# Design review of a minibinder against the archaeal DNA-binding protein ENH51_05420

The starting design was a helical minibinder of 90 residues that laid its first and third helices against a helical face of ENH51_05420.

Starting design: QRRALSARQRQLSSILAIRMEKLLRQRLRRIIRDVPEEEREEAEEAFEEFLRRLFEEDQPDEAFRRFLLFFRFGEAEIRRFFREFLRFLR

Target, possibly one domain of the protein: MDELDALRKKRLAELQAQAGSEQAQAEQVAQAESQIKQILSQILTPESRSRLATIKMAKPEFASQVEMLLIQLVRSGQIQGKISDAQFKALLAKISTPKKDFNIRRV

Co-folded model of the target and the binder:
Amino acid sequence: MDELDALRKKRLAELQAQAGSEQAQAEQVAQAESQIKQILSQILTPESRSRLATIKMAKPEFASQVEMLLIQLVRSGQIQGKISDAQFKALLAKISTPKKDFNIRRV
Amino acid sequence: QRRALSARQRQLSSILAIRMEKLLRQRLRRIIRDVPEEEREEAEEAFEEFLRRLFEEDQPDEAFRRFLLFFRFGEAEIRRFFREFLRFLR
Repeated sequence: MDELDALRKKRLAELQAQAGSEQAQAEQVAQAESQIKQILSQILTPESRSRLATIKMAKPEFASQVEMLLIQLVRSGQIQGKISDAQFKALLAKISTPKKDFNIRRV
Repeated sequence: QRRALSARQRQLSSILAIRMEKLLRQRLRRIIRDVPEEEREEAEEAFEEFLRRLFEEDQPDEAFRRFLLFFRFGEAEIRRFFREFLRFLR
């Protein structure tokens, strides 16, 4: 088995297929983003959506974490309707507080 | 014995996985650019295997929990995990 030559040819085929796959992935991501926006409009007040938009401008990765946490809470049944802006701010504070839960080097 | 997920839970899990993969790929692409050129192909293969192991299981809550822990440690910790994973594969 000439895996080195096969790997090079496979890499070229992946690059060509990747162009088509990237369009399909972009459509999948856009659909997921639309669904996320729809869910967030159902559970967040206008005040909370404005607050999240401000956060997204300054800290886009943090805003993405917040959105994913909210979707997870809907999935687990912990959020079933609109939450107040006070509840949303409490979630932001909880996410912003770092926890050292991950320490695998010593054990 | 695994509990079956409802169709809505599977939809929400798929949405979370798509978003998590997008964000993790964005962070890890920056790490891969710092890898020496002769090692980049191996690093890309290890990255794809790492993602597959994060999301291959029928336990989306576990994958999401790992993502949150991983993401909270920032880019330096992600680089450390990636290098450890790369050594595991050799």

None of these binders was made or assayed; all structures and outcomes were computed.

From helix 1, the binder's L12, I15, L16, I18, M20 and L23 covered a surface that included target A32, I36, M68, I71 and V74. Helix 3 added F64 and F67 against target M68. Binder R19 formed salt bridges with target E33 and E67, binder R27 with target E61, and binder D61 with target R75.

Each trial made substitutions in the baseline, the best binder up to that point.

## Trial 1: I15W/L69M

Binder I15 rested against target Q35 and I36, while binder L69 had no consistent contact. With I15W/L69M, the binder was predicted to hold the target far less firmly. No reliable pose emerged; tryptophan may have been too bulky for the space isoleucine had filled.

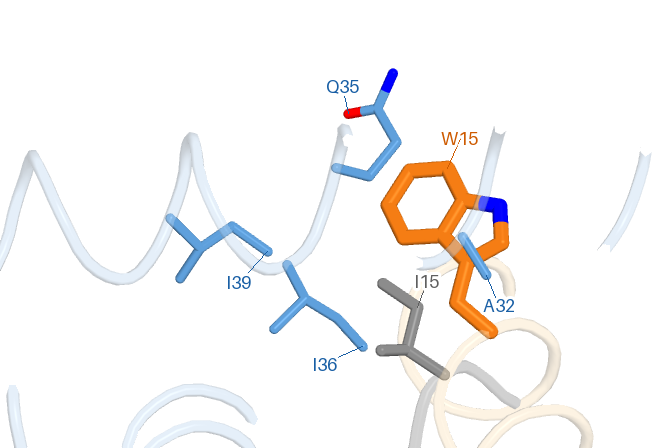
I15W beside target A32, Q35, I36 and I39, with the old side chain gray, the new one orange and target residues blue. Each close-up shows one of several predicted models, with close polar atoms joined by dashes; some don't hold up in repeat predictions, and the text doesn't count them.

## Trial 2: S13Y/R72E

Binder S13 hydrogen-bonded to target R75, and binder R72 grazed target Q65, K94, I95 and T97. Once the binder acquired S13Y/R72E, the complex was expected to be far less stable. The variant could not be placed with confidence, leaving crowding by tyrosine and the charge reversal as possible causes.

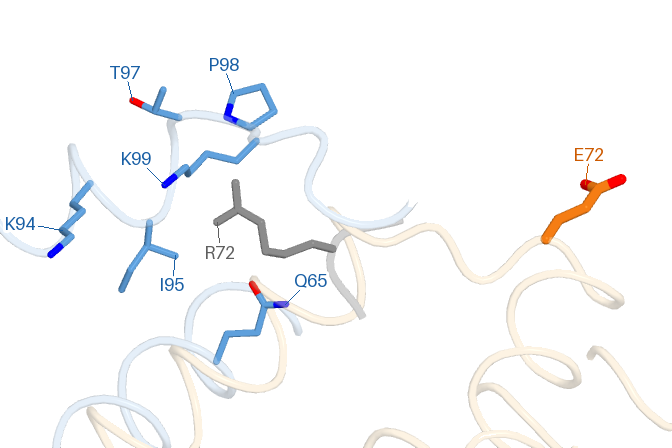
R72E overlaid on the baseline pose, near target Q65, K94, I95 and T97.

## Trial 3: S13V/R27N

Binder S13 lay against target R75, and binder R27 paired with target E61. The S13V/R27N variant looked like a far worse binder than the baseline in the prediction. Its pose was uncertain, but valine lacks serine's hydroxyl and asparagine lacks arginine's charge, so both polar links were plausibly lost.

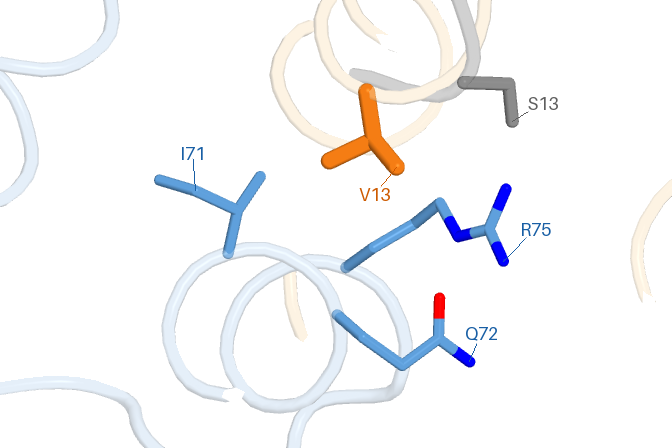
S13V overlaid on the baseline pose, near target I71, Q72 and R75.

## Trial 4: L16K/F73L

Binder L16 nestled among target M68, I71, Q72 and R75; F73, in a binder loop, had no lasting contact. Carrying L16K/F73L, the binder was severely impaired in predicted binding. No dependable pose was found. Lysine probably put a charge on a hydrophobic patch, beside the like charge of target R75.

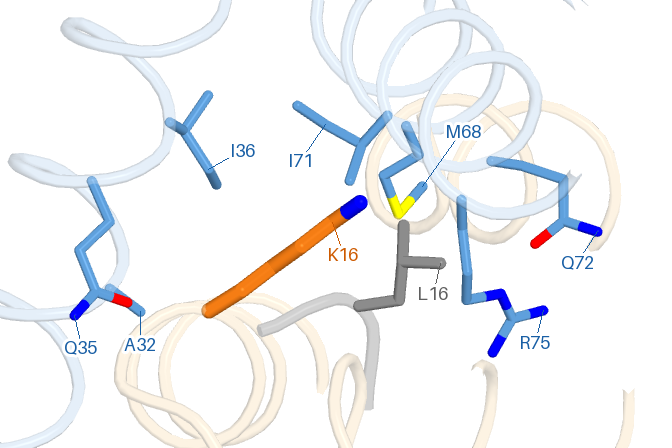
L16K overlaid on the baseline pose, near target M68, I71, Q72 and R75.

## Trial 5: I18T/R72Q

Binder I18 covered target Q28, V29 and A32, while binder R72 brushed the area around target I95. With I18T/R72Q, the modelled binder held the target far less firmly. Its placement was unresolved; the smaller, polar threonine may have given up useful hydrophobic packing.

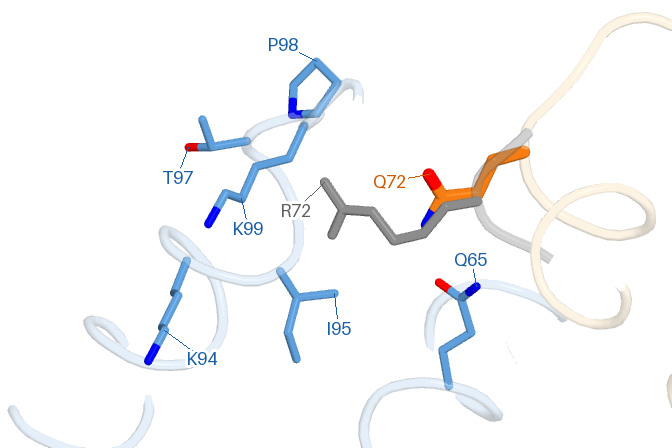
R72Q overlaid on the baseline pose, near target Q65, I95 and P98.

## Trial 6: S13T/E45D

Binder S13 bonded to target R75, whereas E45, on binder helix 2, had no regular partner. Given S13T/E45D, the complex was predicted to be far less stable. There was no trustworthy pose to explain so large a loss from such conservative substitutions.

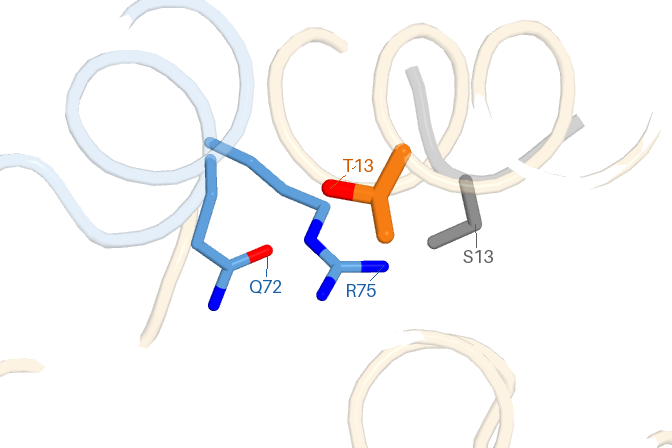
S13T overlaid on the baseline pose, near target Q72 and R75.

## Trial 7: S13L/R72G

Binder S13 met target R75, and binder R72 skimmed target I95 and its neighbours. The S13L/R72G variant was computed to be a far worse binder than the baseline. It too lacked a credible pose. Every replacement for S13 was larger, suggesting limited room, although none was tried alone. Glycine may also have loosened helix 3.

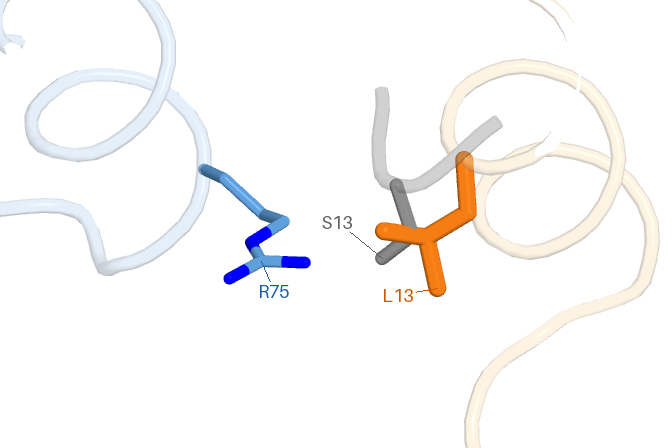
S13L overlaid on the baseline pose, near target R75.

## Trial 8: P60M/F71M

On binder helix 3, P60 leaned on target R75, and F71 on target E61 and Q65. Carrying P60M/F71M, the binder improved in predicted binding and became the baseline.

Binder M60 still met target R75, and binder M71 kept target E61. Elsewhere, packing was lost between binder L16 and target R75, and between binder R27 and target E61. The contacts did not explain the gain. Flexible methionines may have fitted these long polar side chains better, or removing proline may have helped the helix.

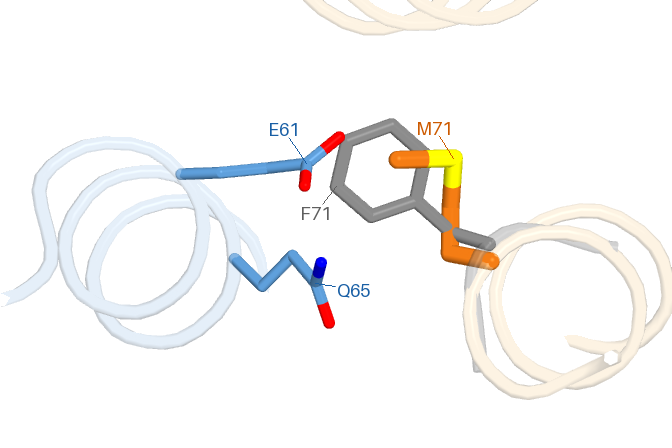
F71M beside target E61 and Q65.

## Trial 9: I15S/M20V

Binder I15 contacted target Q35 and I36, and binder M20 reached target M68. With I15S/M20V, the binder was predicted to hold the target far less firmly. No clear pose remained. Both side chains became shorter, and one polar, which probably stripped hydrophobic surface from helix 1.

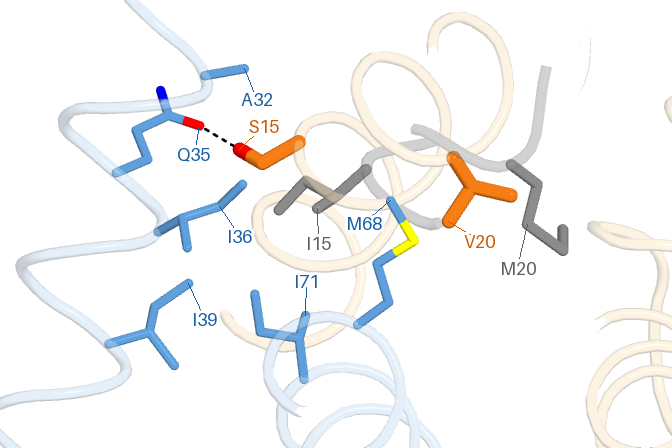
I15S/M20V beside target Q35, I36, M68 and I71.

## Trial 10: L12F/L23F

Binder L12 sat among target I39, I71, V74 and R75, and binder L23 against target S64. After L12F/L23F, the complex was expected to be far less stable. The binder could not be reliably positioned, perhaps because rigid rings did not fit where the leucines had.

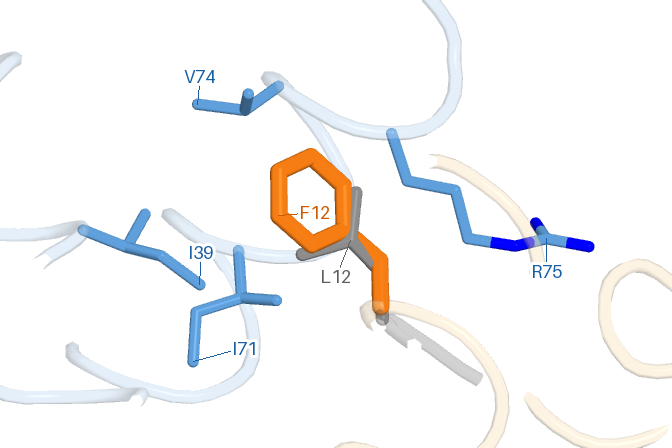
L12F beside target I39, I71, V74 and R75.

## Trial 11: I18L/F73L

Binder I18 spanned target Q28, V29 and A32; binder F73 had no persistent contact. The I18L/F73L variant looked neither better nor worse in predicted binding, so the baseline stayed. The pose shifted, with binder L18 keeping only target Q28 and binder L73 reaching target F102. The loss and gain may have offset each other.

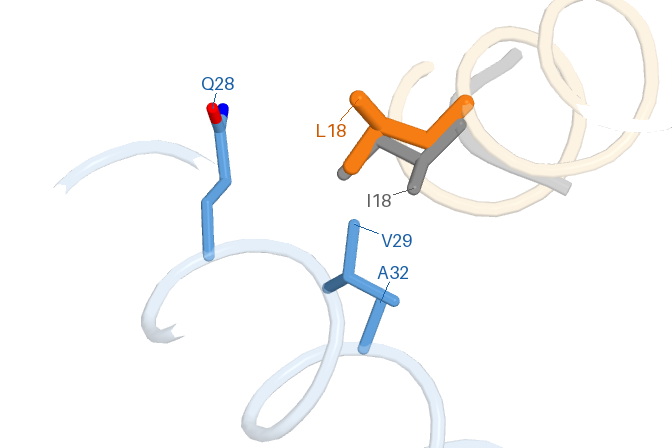
I18L beside target Q28, V29 and A32.

## Trial 12: L16M/R72Q

Binder L16 lay against target M68, I71 and Q72, and binder R72 now hydrogen-bonded to the backbone of target I95. Carrying L16M/R72Q, the binder improved in computed binding, and both substitutions joined the baseline.

Binder M16 kept leucine's partners, while binder Q72 settled against target P98. Binder I15 gained target A32 and binder L68 gained target Q65, although binder R19 lost its links to target E33 and the S64 backbone. The added packing may have outweighed those losses, but neither substitution could be credited alone. That R72Q was accommodated here pointed to I18T as the likelier problem in trial 5.

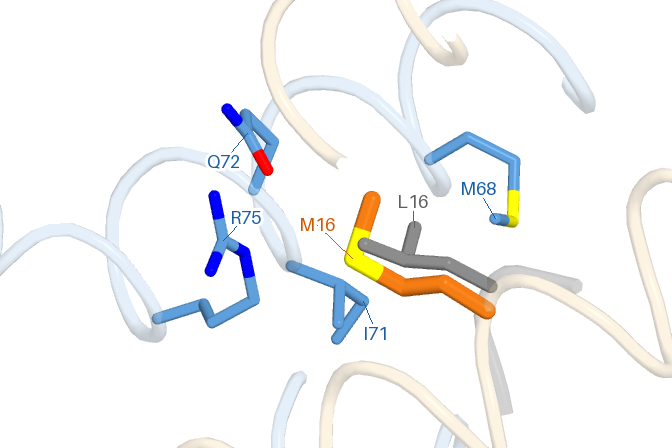
L16M beside target M68, I71, Q72 and R75.

## Trial 13: M16L/F73L

Binder M16 touched target M68, I71 and Q72, and binder F73 now rested on target F102. With M16L/F73L, the modelled binder held the target less firmly. Binder L16 kept the same partners, but binder L73 only grazed target K99 and F102. Binder R19 replaced K22 in pairing with target E33, and helix 1 gained some packing. Lost aromatic contact or lost methionine flexibility could each have contributed.

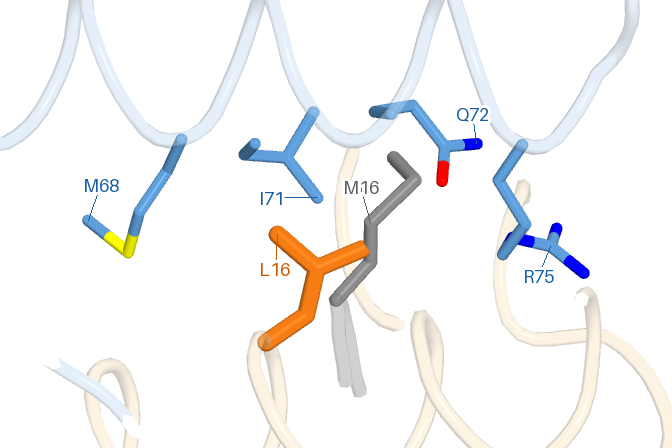
M16L beside target M68, I71, Q72 and R75.

## Trial 14: Q1S/R19Y

Binder Q1 had no stable contact; binder R19 lay across target I36 and M68 and paired with target E67. Given Q1S/R19Y, the complex was predicted to be about as stable as before, and the baseline stood. Binder S1 stayed free, Y19 met target E33, I36 and M68, and binder M16 lost target M68. Ring packing may have compensated for the missing salt bridge.

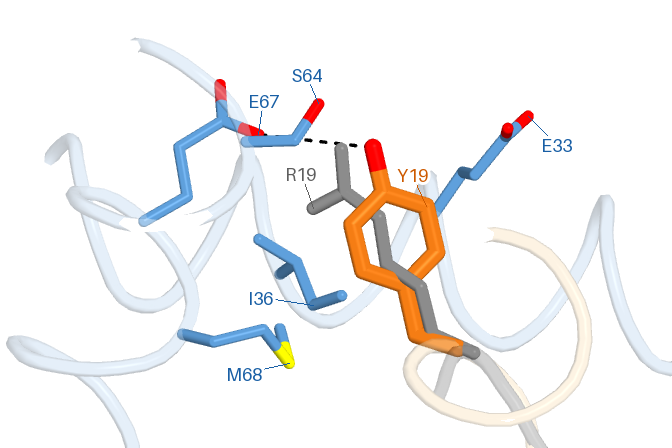
R19Y beside target E33, I36, E67 and M68.

## Trial 15: R19M/F81L

Binder R19 engaged target I36, E67 and M68, while F81, on binder helix 4, had no regular contact. The R19M/F81L variant looked about equal to the baseline in predicted binding and was not kept. Binder M19 covered target A32, E33, I36 and M68, and binder L81 brushed target I104. Binder Q9 lost target R75, and binder I15 lost target A32. Position 19 seemed to depend more on packing than on charge.

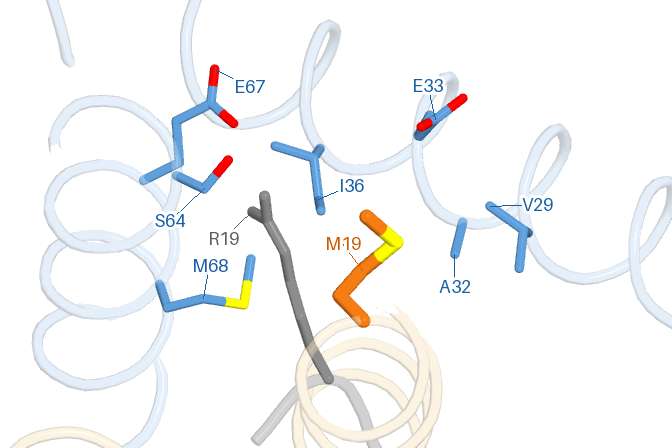
R19M beside target A32, E33, I36, E67 and M68.

## Trial 16: F64M/L68P

Binder F64 pressed against target M68, L69 and Q72, and binder L68 against target Q65. Carrying F64M/L68P, the binder was severely impaired in predicted binding. The pose moved: binder M64 scarcely reached target Q72, and binder P68 made no lasting contact. Proline probably distorted helix 3 while the ring's packing was lost, which new contacts from helix 1 apparently could not offset.

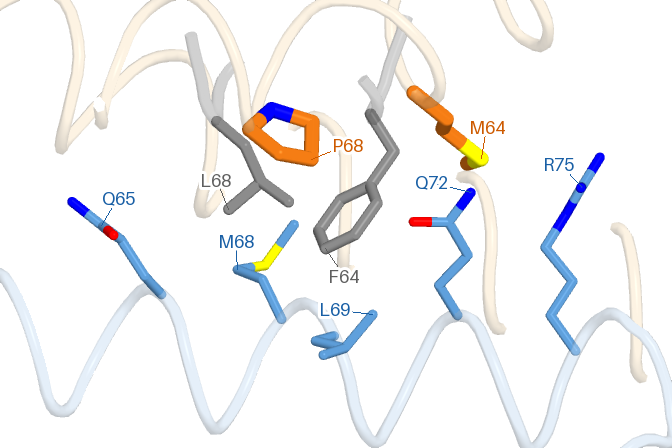
F64M/L68P beside target Q65, M68, L69 and Q72.

## Trial 17: I18H/L23T

Binder I18 lay over target Q28, V29 and A32, and binder L23 over target S64. With I18H/L23T, the binder was predicted to hold the target far less firmly. Binder H18 had no consistent partner, and T23 only brushed target S64. Binder L12, M20 and K22 also lost contacts with target V74, M68 and E33, respectively. The more polar side chains probably loosened helix 1 from the target.

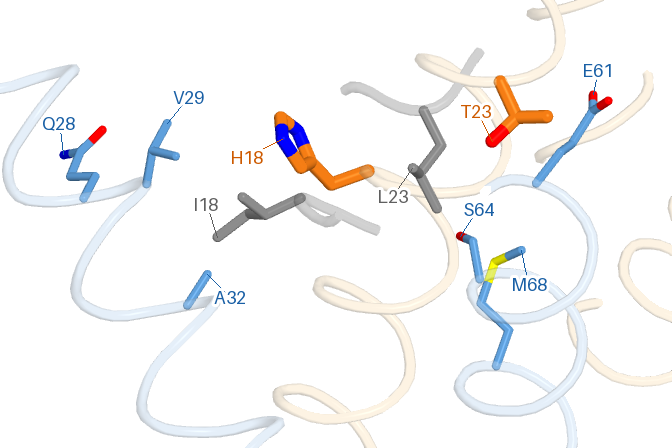
I18H/L23T beside target Q28, V29, A32 and S64.

## What the target wanted from a binder

The best design carried L16M/P60M/F71M/R72Q, from trials 8 and 12. It was predicted to bind far better than the start, with moderate confidence in its interface.

Final design: QRRALSARQRQLSSIMAIRMEKLLRQRLRRIIRDVPEEEREEAEEAFEEFLRRLFEEDQMDEAFRRFLLFMQFGEAEIRRFFREFLRFLR

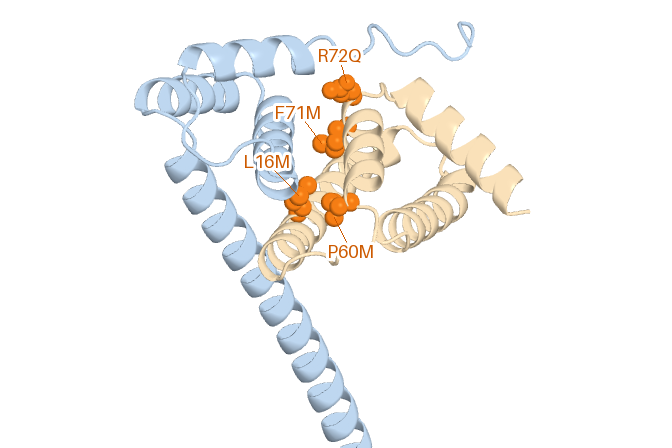
The final complex, with the target pale blue, the binder pale orange and the substituted side chains as orange spheres.

The predictions favored a nonaromatic hydrophobic ridge on binder helix 1, made of L12, I15, M16, I18, M20 and L23. On helix 3 they favored keeping F64 against target M68 and L68 against target Q65, with flexible methionines at binder positions 60 and 71. Binder Q72 and the aromatic F73 extended the interface to target P98 and F102.

The best model also paired binder K22 with target E33, binder R27 and R30 with target E61, and binder D61 with target R75. Binder position 19 accepted arginine, tyrosine or methionine, each long enough to reach target I36 and M68.

The predictions disfavored variants with large rings at binder positions 12, 15 or 23, polar or shortened residues along the ridge, lysine at 16, anything larger than serine at 13, asparagine at 27, or proline at 68. Because substitutions always came in pairs, each of these preferences remained an inference.